The target was a halobacterial output domain-containing protein from Halobaculum.

Target sequence: MSEAVWCGDTEPCVEIVSAVSEATGLPSTRLPPLQRSVDVDALEALVSGDASSSLRIEFEYAGVVVSVGRDGVIALDSVDE

Starting nanobody, numbered sequentially along the chain: QVQLQESGGGLVQPGGSLRLSCAASGFTSSIKTYGWFRQAPGKEREFVAASRSSGVRTNYADSVKGRFTISTDNAKNTVYLQMNSLNSGDTAVYYCAAAEGYLFYYYGGRPYQYWGQGTQVTVSS

The two are predicted to dock like this:
Amino acid sequence: MSEAVWCGDTEPCVEIVSAVSEATGLPSTRLPPLQRSVDVDALEALVSGDASSSLRIEFEYAGVVVSVGRDGVIALDSVDE
Amino acid sequence: QVQLQESGGGLVQPGGSLRLSCAASGFTSSIKTYGWFRQAPGKEREFVAASRSSGVRTNYADSVKGRFTISTDNAKNTVYLQMNSLNSGDTAVYYCAAAEGYLFYYYGGRPYQYWGQGTQVTVSS
């Protein structure tokens, strides 16, 4: 099934949408496009590369705070405001 | 704070099957991803399979697709690797790994925070 329709074919994009779908209980087809919340190509470029970097990128998507790091980890938190 | 213990390894003939178990203990409610890796003598450790702790999403190395199945039993805090149609290329020490987050680099070892000590699988003709 083509989750690429929502956010492209990149692993960070597909995995973020899937993680948010699981956390919210909404199917990915009911989530907004990730592109509405973050530049997907820029996100992938920033999180690729040297795993020793402490870089983390945080943004709101579909009612949750998404944090993505170069270690390959997606962390989700509730929006508290 | 999370400990992993593998079991179920052993000697098996080509074409045979084994099921590995990985029991997680400690603060396991924080775990979002389990993985299986393997390391053959003289080779680098390689990815075998990964599953979210919920079981919702699974991924496999191409070399094991269709033969291996990862599954989870959250009531027992245990992840399994069912290995079928084994061949000599599957001989390795198999390691269970766990991460506290959802992963997009599930096939590399670096995001996994917890590792078991490994269980030997030997496929012998």
């Amino acid at each position: 099934m083509s989750e690429a329709v929502w956010c492209g074919d990149t692993e960070p994009c597909v995995e973020i949408v899937s993680a948010v779908s699981e956390a919210t209980g909404l199917p990915s087809t009911r989530l907004p496009p990730l592109q509405r919340s973050v530049d997907v190509d820029a996100l992938e470029a920033l999180v690729s590369g040297d795993a020793s970097s402490s870089l983390r990128i945080e943004f709101e998507y579909a009612g949750v705070v998404v944090s993505v790091g170069r270690d390959g980890v997606i962390a989700l938190d509730s929006v508290d405001e | 704070q999370v400990q992993l213990q593998e079991s179920g390894g052993g000697l098996v003939q080509p074409g045979g099957s084994l099921r590995l178990s990985c029991a997680a203990s400690g603060f396991t409610s924080s775990i979002k991803t389990y993985g299986w890796f393997r390391q053959a003598p003289g080779k680098e450790r390689e990815f075998v399979a990964a599953s979210r702790s919920s079981g919702v999403r699974t991924n496999y190395a191409d070399s094991v697709k269709g033969r291996f199945t990862i599954s989870t039993d959250n009531a027992k805090n245990t992840v399994y690797l069912q290995m079928n149609s084994l061949n000599s290329g599957d001989t390795a020490v198999y390691y269970c790994a766990a991460a506290e987050g959802y992963l997009f680099y599930y096939y590399g070892g670096r995001p996994y925070q917890y590792w078991g000590q490994g269980t030997q699988v030997t496929v012998s003709s």

All structures, and all verdicts on whether binding rose, fell or held steady, were computed rather than measured.

The first variant was V56->N/N59->H/G101->I/P111->V. In the binder's CDR2 loop, V56 rested against target E22 and N59 grazed E15, while G101 and P111 in CDR3 skimmed the target around V73. These substitutions made for a worse predicted binder, and the starting design remained the current lead. The variant could not be placed reliably on the target, so no contacts explained the loss.

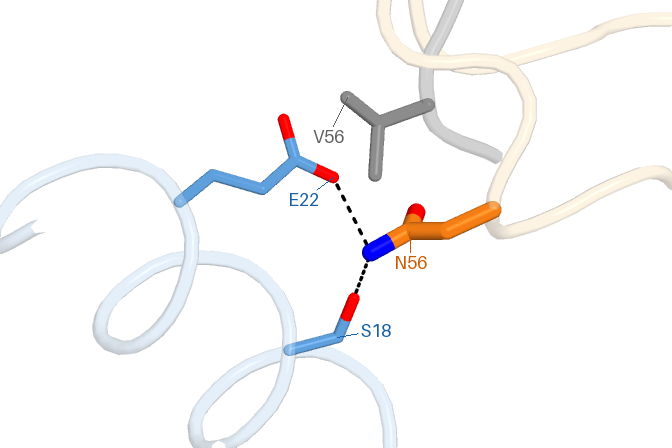
V56->N near target S18 and E22, with the old side chain in gray, the new one in orange and target residues in blue. Here and below, any dashes link polar atoms that lie close in one sampled model; the description keeps to bonds found in a majority of the models.

G101->N/Y105->R changed CDR3 alone, where G101 brushed target V73 and I74 and Y105 lay against G72. The pair seemed to help predicted binding greatly, and this variant became the current lead. N101 packed against target V73, and R105 hydrogen-bonded to the backbone of V47 and R70. Binder Y106 also gained a hydrogen bond to target E15. Arginine can reach several backbone carbonyls at once, which plausibly helped, though the effects of the two substitutions could not be separated.

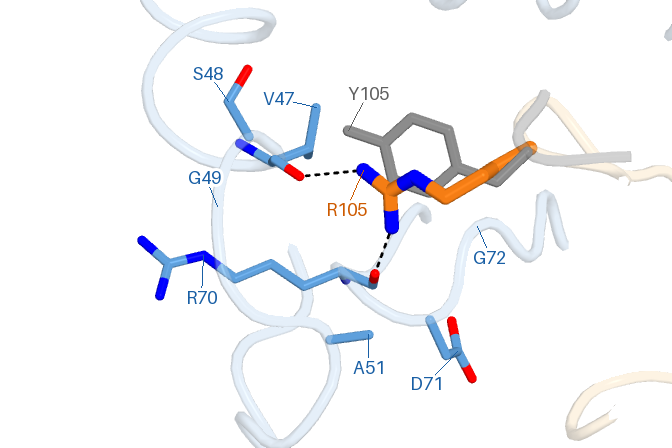
Y105->R among target V47, S48, G49, R70 and G72.

Next came V56->R/F104->W. Binder V56 touched target E22, and F104 nestled among P12, E15, V47, V68, G72, V73 and I74. The computed verdict was a probable improvement, and both substitutions were carried forward. R56 still touched E22. W104 kept most of the old packing and a backbone hydrogen bond with target G72, while reaching E11 and bonding to the backbone of G69. Tryptophan's ring NH, which phenylalanine lacks, may have helped, as may the new positive charge beside acidic E22.

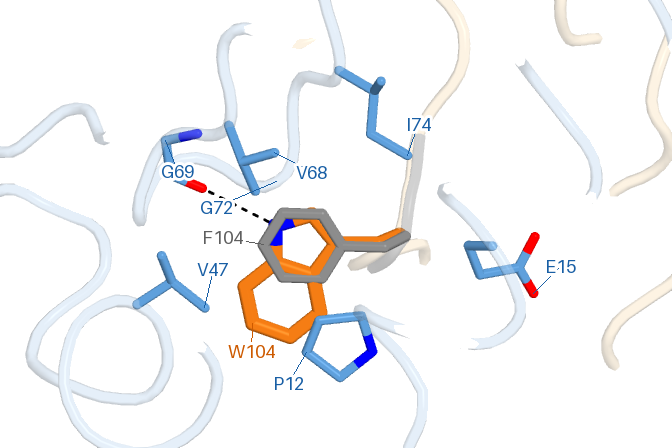
F104->W surrounded by target P12, E15, V47, G69 and I74.

In N59->Y/R110->K, the outgoing asparagine had only grazed target E11, and the arginine had hydrogen-bonded to the backbone of A51. In terms of predicted binding, this was neither a gain nor a loss, so the current lead stayed. Y59 packed against target E15 and hydrogen-bonded to it, while K110 found no lasting contact. The changes may have cancelled, or neither may have mattered much.

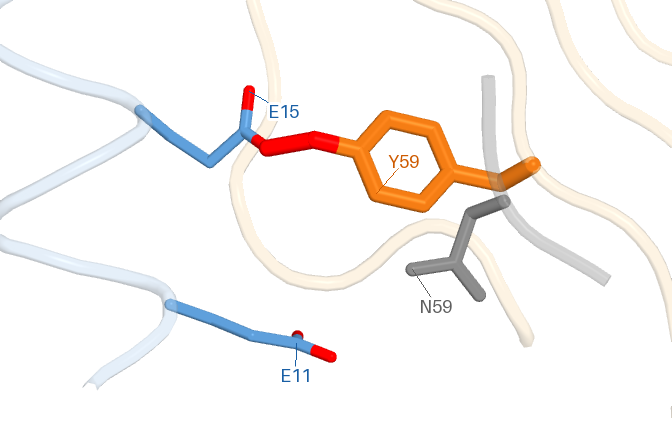
N59->Y beside target E11 and E15.

N101->D/P111->F replaced two binder residues that leaned on target V73. With them introduced, the modelled complex was weaker, and the variant was dropped. D101 still touched V73, but F111 lay against target A51 and D71, and binder L103 lost its hold on V73. Adding a negative charge against an acidic target was one possible cost, and the disturbed packing was another.

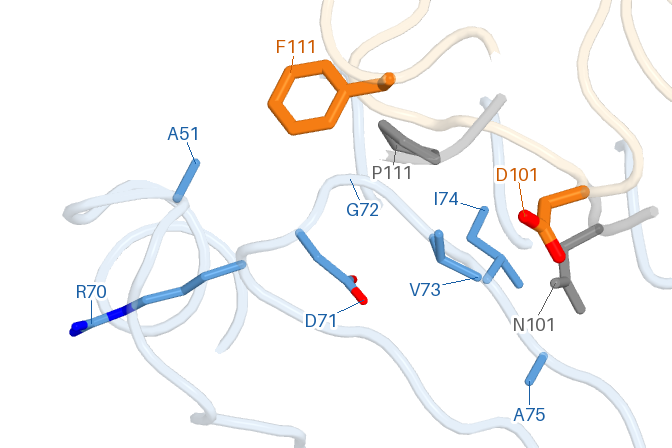
P111->F and N101->D near target A51, D71 and V73.

R52->T/N101->M/G108->L/P111->L spanned both loops. Binder R52 formed salt bridges with target E15 and E22 and also contacted S18 and A19 on the same helix. N101 and P111 touched target V73, and G108 had no stable partner. For predicted binding, the combination was beneficial, and it became the current lead.

T52 hydrogen-bonded to target E22, binder R56 now made a salt bridge to that glutamate, and N59 bonded to E15. In CDR3, M101 stayed on target V73, L111 settled on G72, and L108 brushed A51 and D71. Neighbors in CDR2 apparently made up for the lost arginine, while the hydrophobic CDR3 side chains may have improved the fit.

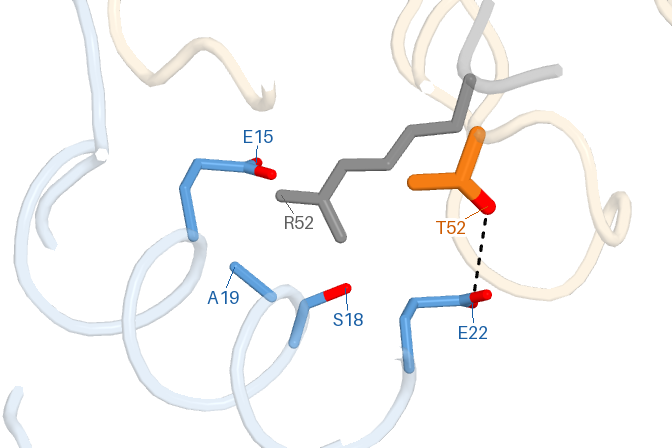
R52->T facing target E15, S18, A19 and E22.

The following variant was S54->M/R56->S/Y106->R/L111->I. Binder S54 and R56 both engaged target E22, Y106 contacted E11 and E15, and L111 sat on G72. The set made for a poorer predicted binder and was discarded. M54 packed against E22, S56 hydrogen-bonded to S18 and E22, and I111 stayed on G72. R106 gained a salt bridge to target E15, perhaps too little to repay the loss of the E22 bridge and the tyrosine's packing.

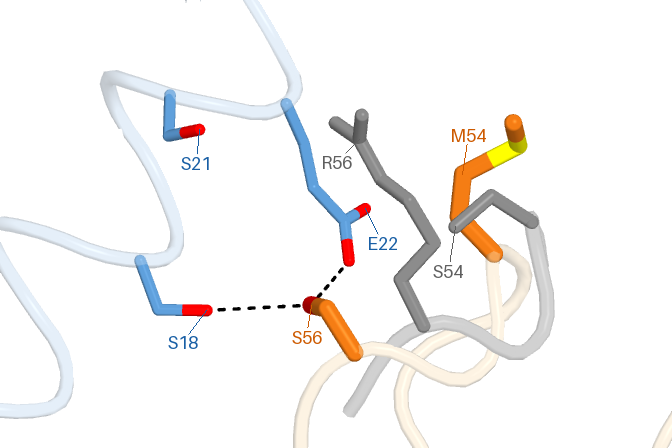
R56->S and S54->M alongside target S18, S21 and E22.

L103->Y/W104->V altered the middle of CDR3, where L103 touched target V73 and W104 filled the pocket lined by P12, V47 and I74. The pair appeared to hurt predicted binding badly and was not kept. No trustworthy arrangement of the complex emerged. Valine was probably too small to stand in for tryptophan, although the tyrosine may have contributed.

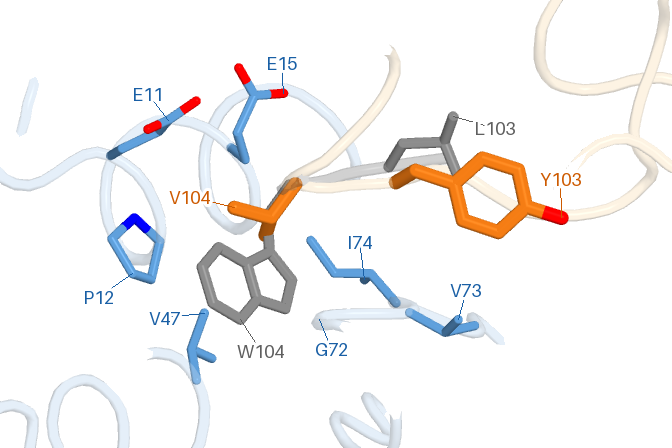
W104->V and L103->Y with target P12, V47, V73 and I74.

Then came Y102->L/R105->G/R110->W/L111->T. Binder Y102 lay across target A19, E22 and L76, and R105 bonded to the backbone of V47, S48, G49 and R70. R110 grazed target A51, and L111 touched G72. The prediction was a probable impairment, and a large one, leaving the current lead in place. The binding geometry was uncertain, but removing two well-connected side chains, Y102 and R105, was a likely cause.

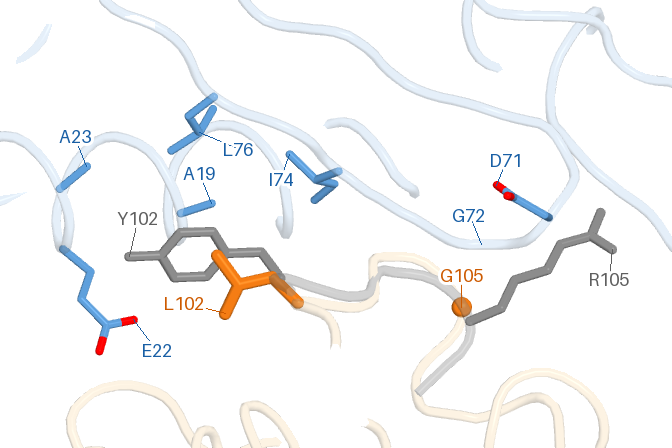
Y102->L and R105->G with target A19, E22, G72 and L76.

N59->S/R105->G shortened the binder residue that hydrogen-bonded to target E15 and removed the arginine reaching toward V47 through G49 and R70. In modelled binding, this was a long step backward from the current lead. S59 hardly reached E15, and G105 retained only its main-chain hydrogen bond with target G72. The vanished arginine network looked like the larger loss, though N59 changed too.

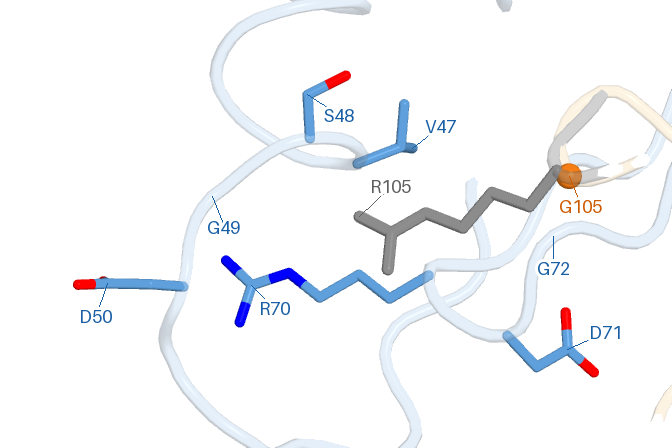
R105->G near target V47, S48, G49 and R70.

R57->M/Y107->E/R110->T/L111->A followed. Binder R57 formed a salt bridge with target E15 and packed against E15 and S18. Y107 and R110 lightly touched target E11 and A51, respectively, and L111 rested on G72. With these substitutions, the predicted complex was much weaker, and none was kept. M57 held only S18, A111 skimmed D71 and V73, and E107 and T110 had no consistent partners. Removing two arginines while adding a glutamate probably eroded attraction to this acidic surface.

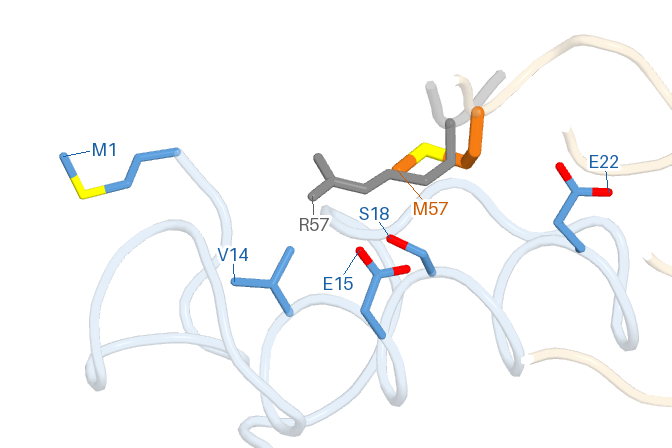
R57->M beside target V14, E15, S18 and E22.

W104->F/R105->K exchanged the binder's pocket-filling ring and its backbone-binding arginine for chemical relatives. This was predicted to be harmful to binding, and the current lead stood. F104 occupied the pocket without the hydrogen bond to target G69 or the contact with E11. K105 still bonded to the backbone of V47, G49 and R70 but missed S48 and A51. Aromatic character and positive charge seemed to preserve only part of what the original pair supplied.

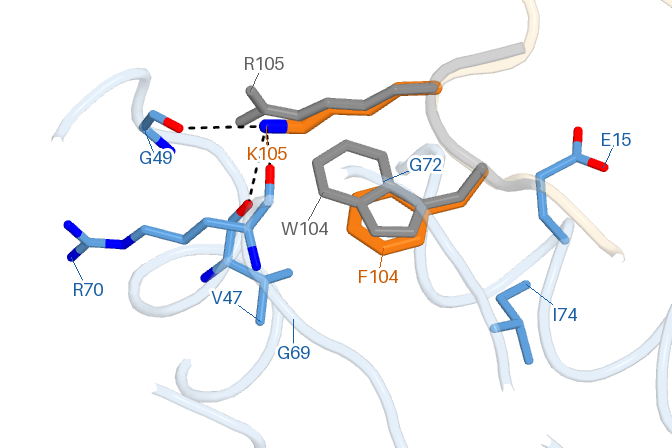
W104->F and R105->K among target V47, G49, G69, R70 and G72.

In Y102->V/L103->Y, the binder's original tyrosine had covered target A19, E22 and L76 while pairing its backbone with I74, and the leucine had touched V73. The result was a far worse predicted binder, which was set aside. There was no dependable structure to inspect. Valine may have been too short to span the target's helix and strand, or tyrosine may have fitted poorly at 103.

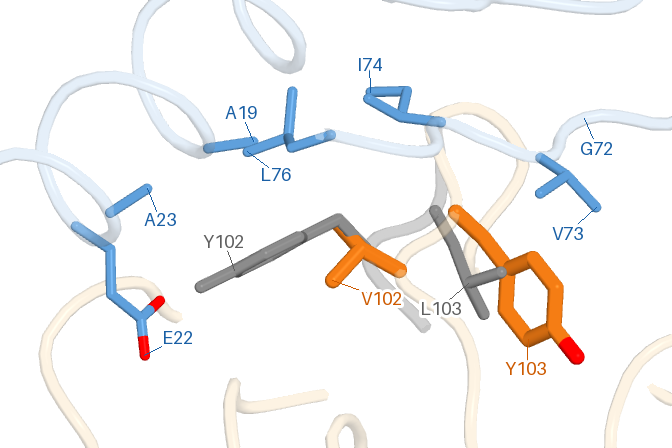
Y102->V and L103->Y against target A19, E22, V73 and L76.

R57->H/R105->H replaced the binder arginines that paired with target E15 and with the backbone around G49 and R70. These substitutions seemed to damage computed binding severely and were dropped. H57 hydrogen-bonded to E15 and S18 but made no salt bridge, and H105 contacted only G72. Histidine is shorter than arginine and mostly neutral, so it probably lacked both the reach and the charge.

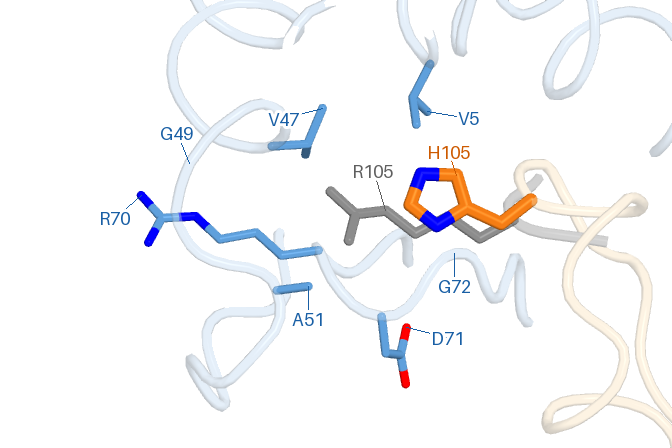
R105->H near target V47, G49, R70 and G72.

N59->H/R105->W put rings in place of the binder's asparagine at target E15 and its arginine at V47 through G49. The computed verdict was a probable major impairment, so the current lead was unchanged. No reliable placement was found, leaving the cause open. Tryptophan would, however, struggle to reproduce arginine's fan of hydrogen bonds.

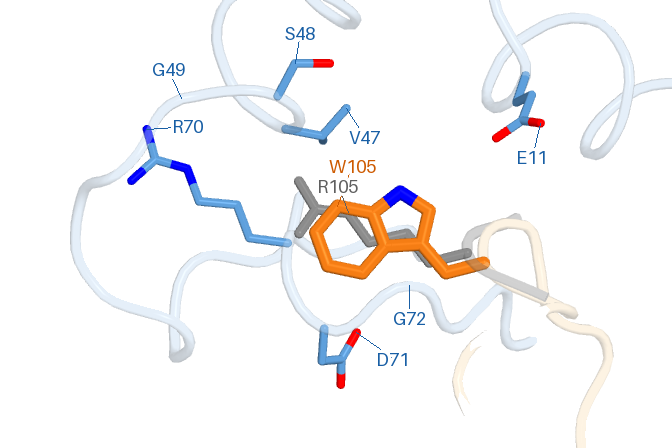
R105->W with target V47, S48, G49 and R70.

Another variant combined S54->K/R105->Y/Y107->F/L108->V. Binder S54 hydrogen-bonded to target E22 and R105 held its backbone network, while Y107 brushed E11 and L108 brushed A51 and D71. In predicted binding, it fell far behind the current lead. Y105 lay against target D71 and G72 without the arginine's side-chain hydrogen bonds. K54 met E22 through packing and a backbone hydrogen bond, and binder R56 lost its salt bridge there. Losses in either loop could have been responsible.

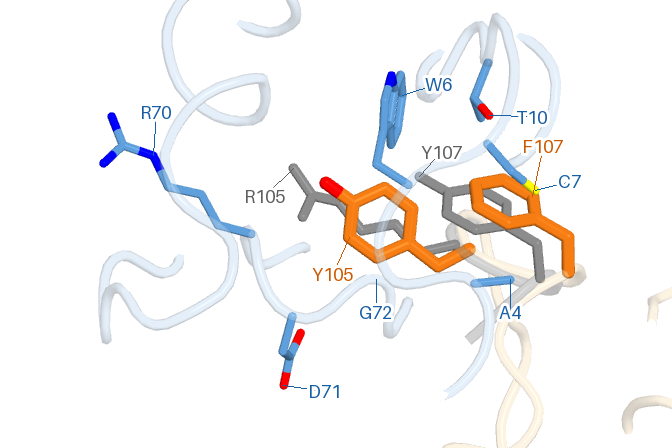
R105->Y and Y107->F near target T10, R70, D71 and G72.

W104->H/L111->F changed the binder residue seated among target P12, V47 and I74, along with the leucine on G72. Once these were introduced, the modelled complex was much weaker, and they were not adopted. Its structure was too uncertain to read. A smaller, more polar histidine probably suited the pocket poorly, though phenylalanine at 111 had also appeared in an earlier losing variant.

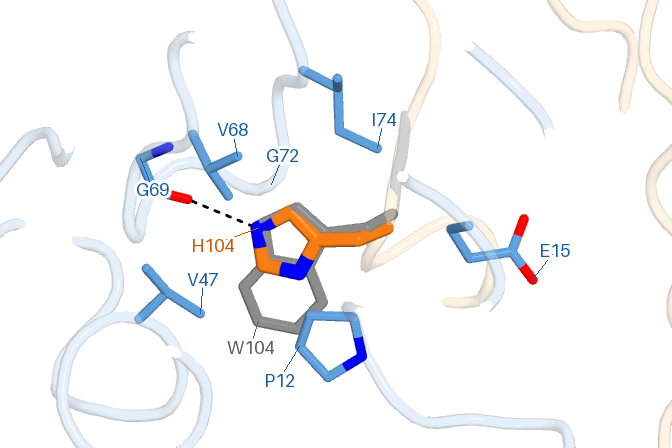
W104->H amid target P12, E15, V47, V68 and I74.

The best design overall came from the sixth variant and carried R52->T/V56->R/G101->M/F104->W/Y105->R/G108->L/P111->L relative to the start. It was predicted to bind far better than the starting nanobody, with a confidently modelled interface.

Final sequence: QVQLQESGGGLVQPGGSLRLSCAASGFTSSIKTYGWFRQAPGKEREFVAASTSSGRRTNYADSVKGRFTISTDNAKNTVYLQMNSLNSGDTAVYYCAAAEMYLWRYYLGRLYQYWGQGTQVTVSS

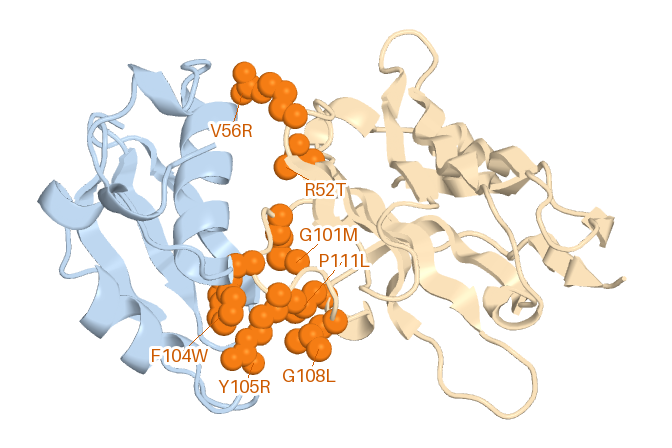
The whole final complex, with the target in pale blue, the binder in pale orange and side chains that differ from the start as orange spheres.

Taken together, the predictions favored a CDR3 that paired its backbone with target G72 and I74 and anchored itself through binder positions 104 and 105. Position 104 did best with a large aromatic, especially tryptophan, which filled the pocket and bonded to target G69. Position 105 did best with arginine, a long hydrogen-bond donor that reached the target backbone at V47 through G49 and R70. Around them, the favored design kept Y102 across target A19, E22 and L76, Y106 against E11 and E15, and aliphatic side chains at 101, 103 and 111 along G72 and V73.

In CDR2, the predictions favored polar and positive partners for the target's acidic helix: R56 and R57 for salt bridges to E22 and E15, supported by hydrogen bonds from T52, S54 and N59. They disfavored variants that added acidic residues, shrank binder Y102 or W104, put tyrosine at 103, or replaced R105, even with lysine. Because substitutions always came in groups, these preferences were inferred from patterns across variants, with the most consistent support at positions 104 and 105.